# Fitting an antibody to a loop on an excisionase-family protein

A site made largely of glycine-containing loop offers few side chains to grip, so a binder must satisfy exposed backbone while covering whatever nonpolar surface is available. That was the problem posed by this excisionase-family DNA-binding protein from Nocardioides, whose sequence here may represent a single domain. All structures, and all judgments of whether an edit helped, harmed or maintained binding, were computed rather than measured.

Target: METQTVYEVADEFRCGREKIAKTAREHGIGMNLGGSAGWRFTAADKEALREALKPKQAVPVARRRRRRAAA

Starting antibody Fv: VH: EVQLLESGGGLVQPGGSLRLSCAASGLDISTSRMTWVRQAPGKGLEWVSGIYNEQGFIYYADSVKGRFTISRDNSKNTLYLQMNSLRAEDTAVYYCAKFDQRPPLLEYWGQGTLVTVSS VL: DIQMTQSPSSLSASVGDRVTITCRSSQGISVQLAWYQQKPEKAPQSLIYAASNLVSGVPSRFSGSGSGTDFTLTISNLQPEDFATYYCQQLEVLPYTFGGGTKVEIK

Structure prediction before any mutation:
């Protein structure tokens, strides 16, 4: 399973580690292993982070309610 | 509607093995974040293992690491828990649950399947 | 692992009562905490996510509060269907540990 650390993603995005972690938590992206292991991101997680970091990106309305509204 | 149905529980001797299944309908196992949670008789809930993205990021509780293996078969829309080297303290009802990461929650739960590990 | 300490372990109450259950984490988890209700012989059902938000369909007599390490579930105007065991779960850091549970019994 290929994942990148918050350090690697921050370096690639030219963005602070704290901002990456905050964005990940707020948008439910990646996994937090705690301690020095920290946040881990897959390639799909990185794509989601790029979208969430755009200036116009709104935080989605609580997904739980919308998941029960099946078409 | 989402439904999760566990099966494969039963009586097994210490050191034995069992494979639990969680058949899903109303959700796609291949893109869902799935979790196993267990509950010993008369006791609280214990997080066991999860598979947490489409690339299969997997994590285990220390109490089962090296003995249990979580997996999924996308063609059967089924989550599995292979349990090896079973111990008396593994006796529990095992639930599968769908983890929602946005916001974090175990949203849907199966009915559970009982595993009894006894001499 | 983050330890979750839930109190009380049990309580007795009457229909109409207001009950309060607390959950304390061994380290900060922001608001990444959920509450679940479990009735005998049944799987848990979700009640609250992100410490204070009701899951759709959960009665408004349930409320949650807290952040950091100290969290509270409150049930106002307790109803017969509310007699159950309640669990908190932290969802900030793997493994996502549960509290020990609080059994709410009829007085």
């Amino acid at each position: 399973m290929e994942t990148q650390t918050v350090y690697e993603v921050a370096d690639e995005f030219r963005c602070g580690r704290e901002k990456i972690a905050k964005t990940a938590r707020e948008h439910g992206i990646g996994m937090n292993l705690g301690g020095s292991a920290g946040w881990r991101f897959t390639a799909a997680d990185k794509e989601a982070l790029r979208e969430a970091l755009k200036p116009k990106q709104a935080v989605p309305v609580a997904r739980r309610r919308r998941r029960r509204a099946a078409a | 509607e989402v439904q999760l149905l566990e099966s494969g529980g039963g009586l097994v001797q210490p050191g034995g093995s069992l494979r639990l299944s969680c058949a899903a309908s109303g959700l796609d196992i291949s893109t869902s974040r799935m979790t196993w949670v267990r509950q010993a008789p008369g006791k609280g809930l214990e997080w066991v293992s999860g598979i947490y993205n489409e690339q299969g990021f997997i994590y285990y509780a220390d109490s089962v690491k090296g003995r249990f293996t979580i997996s999924r078969d996308n063609s059967k829309n089924t989550l599995y828990l292979q349990m090896n080297s079973l111990r008396a303290e593994d006796t529990a009802v095992y639930y599968c649950a769908k983890f929602d990461q946005r916001p974090p929650l175990l949203e849907y739960w199966g009915q559970g399947t009982l595993v009894t590990v006894s001499s | 692992d983050i330890q979750m300490t839930q109190s009380p372990s049990s309580l007795s109450a009457s229909v109409g009562d207001r009950v309060t259950i607390t959950c304390r984490s061994s380290q900060g988890i922001s608001v990444q905490l959920a509450w679940y209700q479990q009735k005998p012989e049944k799987a848990p059902q979700s009640l609250i996510y992100a410490a204070s938000n009701l899951v759709s369909g959960v009665p408004s007599r349930f409320s949650g509060s807290g952040s950091g390490t100290d969290f509270t579930l409150t049930i106002s105007n307790l109803q017969p269907e509310d007699f159950a065991t309640y669990y908190c779960q932290q969802l900030e850091v793997l493994p996502y540990t549960f509290g020990g549970g609080t059994k709410v019994e009829i007085k």

Numbering is sequential along each chain. Antibody residues are marked HC (heavy chain) or LC (light chain), and unmarked residues belong to the target. Each mutant was built on, and compared with, the best design so far, called the template.

At the start, HC Tyr52, HC Phe57, LC Leu94 and LC Tyr96 surrounded the target's Met31. HC Gln101 hydrogen-bonded to the backbone of Gly28 and Gly30, while LC Glu92 formed a salt bridge with the helical Arg25 and hydrogen-bonded to Asn32.

## 1. HC Asp100→Thr

This CDR-H3 mutant scored level with the template and was not kept. The aspartate had only grazed Arg64 and Arg67, and threonine found no lasting partner. The pose shifted, bringing HC Phe57 against Thr3. The negative charge seemed dispensable despite the nearby arginines.

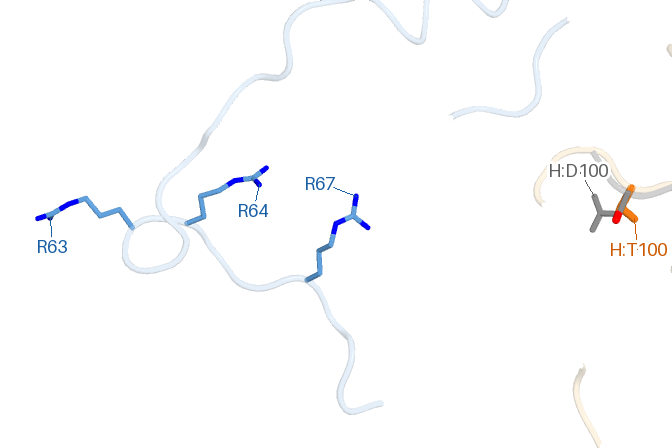
HC Asp100→Thr, with the old side chain in gray, the new one in orange, and target Arg63, Arg64 and Arg67 in blue. Here and below, any dashes link polar atoms that lie close in one sampled model; a bond that most other predictions lack is treated as absent in the text.

## 2. HC Gln55→Glu/LC Leu94→Asp

The pair underperformed in silico and was dropped. HC Gln55 in CDR-H2 had rested on Met1, while LC Leu94 in CDR-L3 had covered Met31 and Leu33 and shared a main-chain hydrogen bond with Asn32. The mutant could not be placed reliably. A carboxylate against those hydrophobic side chains was a plausible cause, although neither edit was tested alone.

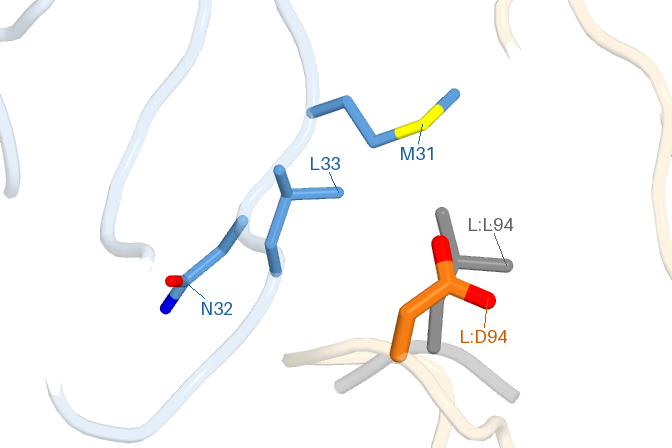
LC Leu94→Asp with target Met31, Asn32 and Leu33.

## 3. LC Ser56→Gly

Predicted binding was essentially unchanged, and the template stayed. This CDR-L2 serine had brushed Arg65, whereas glycine made no persistent contact, suggesting that the hydroxyl contributed little.

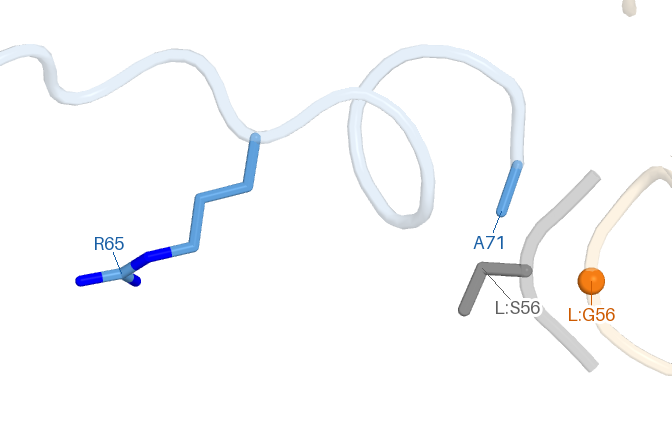
LC Ser56→Gly with target Arg65 and Ala71.

## 4. LC Val93→Asp

By the model, this mutant was less likely to bind, and it was discarded. The CDR-L3 valine had lain against Gly34, and no dependable pose emerged with aspartate. Glycine offers no countercharge, so stripping water from an acid here may have cost more than it returned.

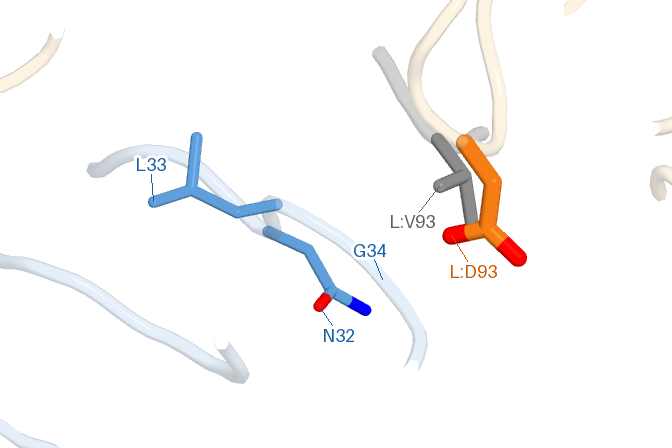
LC Val93→Asp with target Asn32, Leu33 and Gly34.

## 5. HC Phe57→Met

This CDR-H2 mutant outperformed the template in silico and replaced it. Phenylalanine had touched Met31 and Leu33; methionine kept Met31 and reached Thr42 instead. As the pose adjusted, HC Tyr59 met Met31 and LC Tyr49 met Arg64, while LC Glu92 lost its backbone hydrogen bond to Asn32. A flexible nonpolar chain probably followed this surface better than a rigid ring.

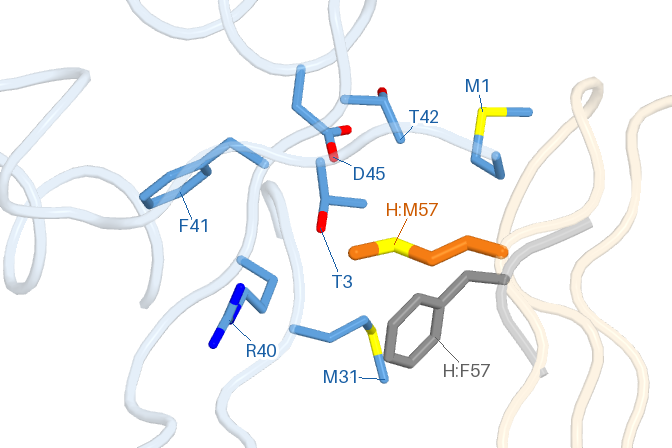
HC Phe57→Met with target residues including Thr3, Met31, Arg40, Phe41 and Thr42.

## 6. HC Arg102→Gly/HC Leu105→Met

These CDR-H3 edits brought a large predicted loss and were rejected. HC Arg102 had leaned on His27 and hydrogen-bonded to that residue's backbone, while its own backbone bonded to Arg64. HC Leu105 had also touched Arg64. The mutant had no trustworthy pose. Glycine may have both released His27 and loosened the loop, but its effect could not be separated from the methionine's.

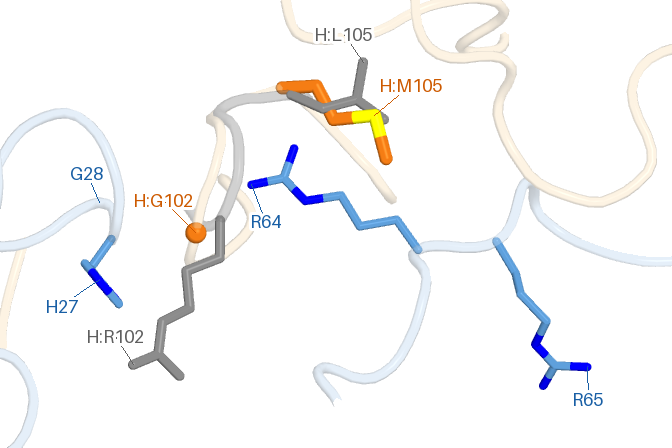
HC Arg102→Gly/HC Leu105→Met with target His27, Gly28, Arg64 and Arg65.

## 7. HC Gly56→Ala

The alanine mutant was superior by the score and became the template, retaining HC Met57. Glycine had made a glancing contact with Met1, and alanine made no stable one, so contacts did not explain the gain. The methyl group may have restrained the CDR-H2 backbone.

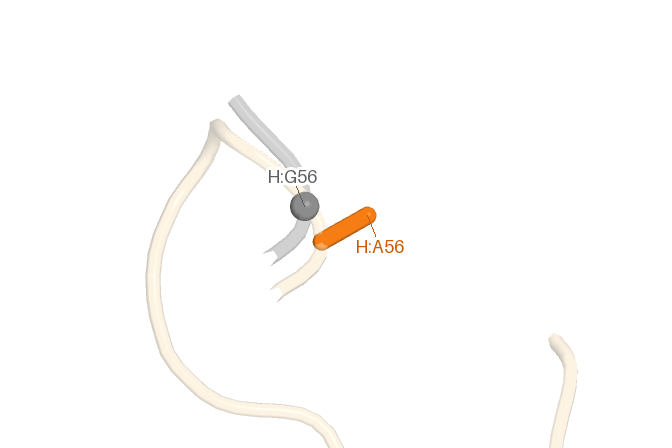
HC Gly56→Ala, with no target residue near enough to be drawn.

## 8. HC Pro104→Arg/HC Leu105→Trp

This mutant scored about the same as the template and was not carried forward. Neither original residue had consistently touched the target in this template. HC Arg104 hydrogen-bonded to the Gly30 backbone, while HC Trp105 remained unengaged. In the shifted pose, HC Gln101 gained a hydrogen bond to the Gly28 backbone and HC Arg102 gained one to His27, but LC Val55 left Arg66. The new bonds perhaps only repaid the cost of displacing water.

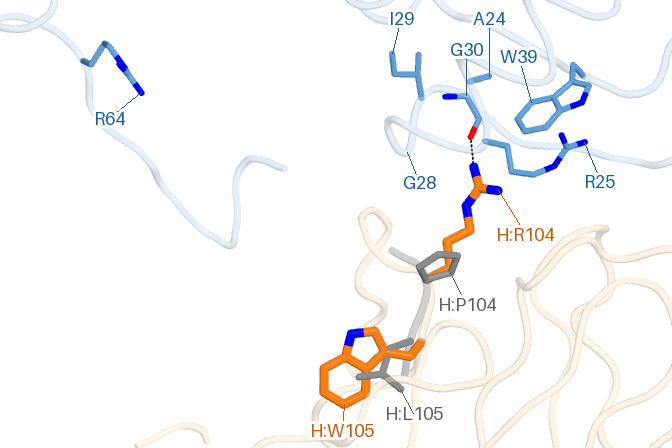
HC Pro104→Arg/HC Leu105→Trp with target residues including Arg25, Gly28, Gly30 and Arg64.

## 9. HC Leu105→Ser/LC Glu92→Ile

The combination scored far below the template and was abandoned. HC Leu105 had lacked a regular partner, but LC Glu92 had paired with Arg25 and hydrogen-bonded to Asn32. No reliable complex was obtained. Isoleucine's side chain can supply neither polar interaction, making it the likelier cause, though serine could also have disturbed CDR-H3.

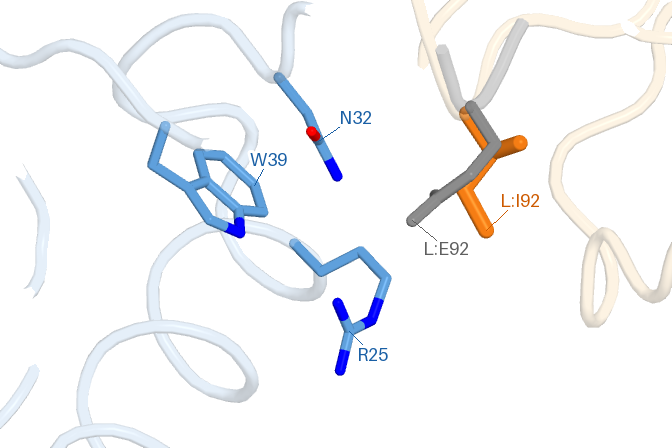
LC Glu92→Ile with target Arg25, Asn32 and Trp39.

## 10. HC Asp100→Pro

Proline was markedly inferior by the score, so the template stood. Neither residue held the target directly, yet the pose moved. HC Gln101 lost Gly28 and Gly30, and HC Met57 lost Thr42. New contacts from HC Arg33 to the Gly30 backbone, and from HC Arg102 and HC Pro103 to His27, evidently did not compensate. Since threonine had been tolerated earlier, the likely problem was proline's constraint on the CDR-H3 backbone rather than the missing charge.

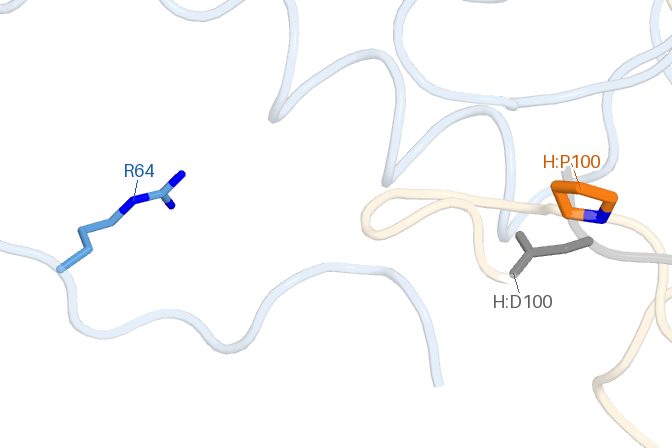
HC Asp100→Pro with target Arg64.

## 11. HC Tyr59→Gly/HC Pro103→Leu

This mutant underperformed in silico and was set aside. HC Tyr59 had covered Met31 and Leu33, which glycine did not, while HC position 103 in CDR-H3 stayed unengaged. The pose changed: LC Val93 gained Asn32, but HC Met57 lost Thr42, HC Arg102 lost its bond to the His27 backbone, and LC Val55 lost Arg66. Uncovering the hydrophobic patch probably mattered, although removing the proline may have contributed.

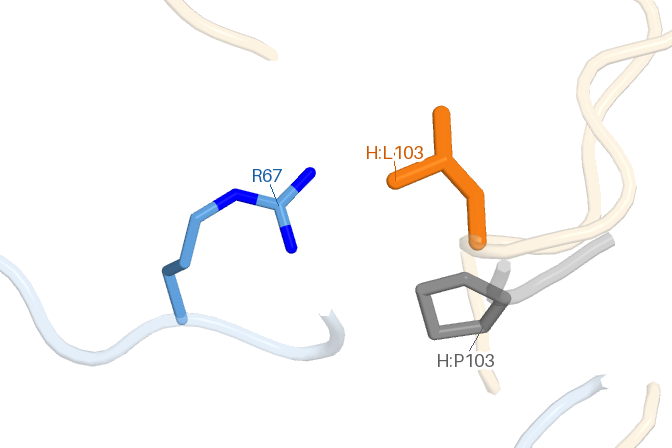
HC Pro103→Leu with target Arg67, the old binder overlaid on the new pose.

## 12. LC Tyr96→Glu

A large predicted loss ruled out this CDR-L3 edit. Tyrosine had pressed against Met31, which glutamate scarcely reached. The rearranged complex added contacts at Thr3, Gly28 and Asn32, but LC Glu92 lost its hydrogen bond to Asn32 and LC Val55 left Arg66. Putting a charge in place of an aromatic wall probably spoiled the methionine's nonpolar enclosure.

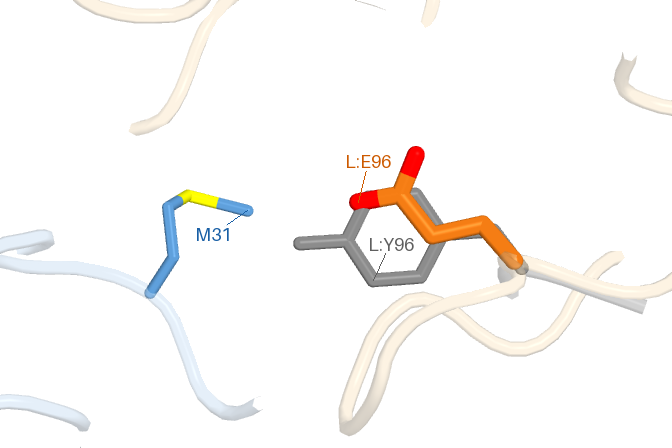
LC Tyr96→Glu with target Met31.

## 13. HC Arg33→Phe

The model rated this CDR-H1 mutant much less likely to bind, and it was not adopted. The arginine had no sustained target contact and the mutant's pose was uncertain, so contacts offered no explanation. An indirect role in supporting neighbouring antibody loops was one possibility.

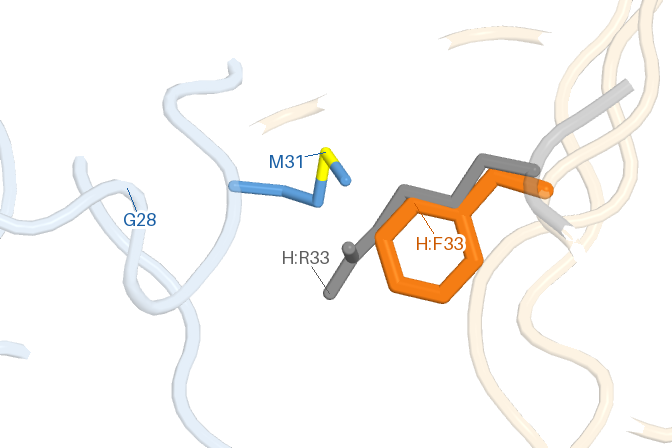
HC Arg33→Phe with target Gly28 and Met31.

## 14. HC Asn53→His/LC Ser30→Phe

The pair scored far above the template and succeeded it. In CDR-H2, histidine settled against Thr42, which asparagine had only skimmed. In CDR-L1, phenylalanine likewise turned serine's marginal contact with Arg25 into packing. HC Met57 gained Thr3, while LC Val55 lost Arg66. The rings plausibly filled spare room, and an aromatic face suits arginine's flat cationic group, but neither edit could be credited alone.

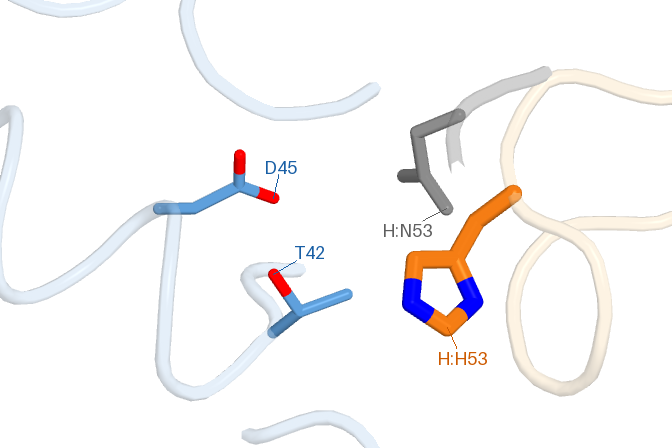
HC Asn53→His with target Thr42 and Asp45.

## 15. HC Tyr52→Glu

This CDR-H2 mutant greatly underperformed in silico, leaving the template in place. Glutamate still touched Met31, as tyrosine had, but the pose shifted. HC Tyr59 lost Met31, HC Met57 lost Phe41, and HC Gln101 lost its bond to Gly30, although the LC Glu92 backbone regained Asn32. As at LC position 96, an acid appeared to be a poor substitute for a ring beside methionine.

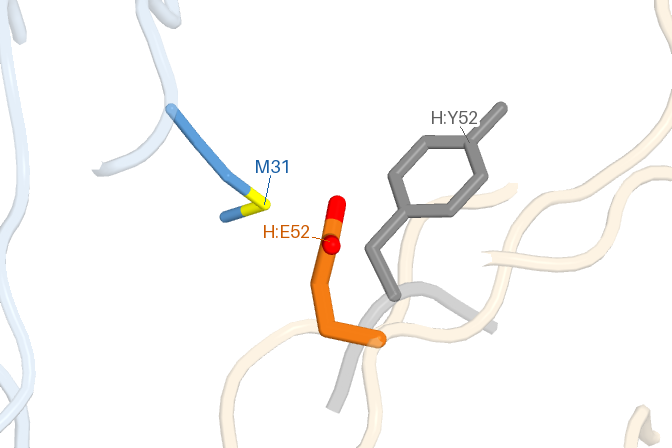
HC Tyr52→Glu with target Met31.

## The resulting design

Mutant 14 was the best overall, carrying HC Asn53→His/HC Gly56→Ala/HC Phe57→Met/LC Ser30→Phe. It scored far above the starting antibody, and its interface was predicted with confidence.

Final sequence: VH: EVQLLESGGGLVQPGGSLRLSCAASGLDISTSRMTWVRQAPGKGLEWVSGIYHEQAMIYYADSVKGRFTISRDNSKNTLYLQMNSLRAEDTAVYYCAKFDQRPPLLEYWGQGTLVTVSS VL: DIQMTQSPSSLSASVGDRVTITCRSSQGIFVQLAWYQQKPEKAPQSLIYAASNLVSGVPSRFSGSGSGTDFTLTISNLQPEDFATYYCQQLEVLPYTFGGGTKVEIK

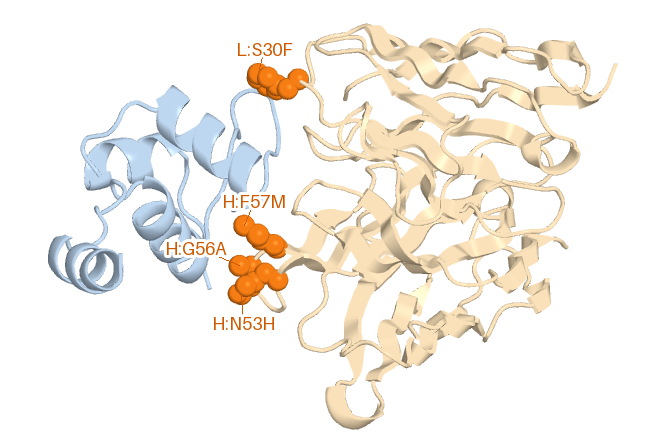
The final complex, with the target in pale blue, the binder in pale orange, and side chains that differ from the start as orange spheres.

## What this target wants from a binder

The predictions favored a nonpolar enclosure for Met31 and neighbouring Leu33, built from tyrosines at HC 52, HC 59 and LC 96 and leucine at LC 94. At HC 57 they preferred a flexible methionine, which ultimately reached Thr3, Gly30, Met31 and Arg40 through Thr42.

Around that core, they favored polar partners: HC Gln101 for the Gly30 backbone, HC Arg102 for His27, and acidic LC Glu92 for Arg25 and Asn32. Rings at HC 53 and LC 30, against Thr42 and Arg25, were favored as a pair, and alanine was preferred to glycine at HC 56.

They disfavored acids beside Met31 or Gly34, proline at HC 100 and phenylalanine at HC 33, the last two despite those positions' lack of steady target contacts. Removing HC Tyr59, HC Arg102, LC Glu92 or LC Leu94 also looked risky, although each was tested only alongside another edit.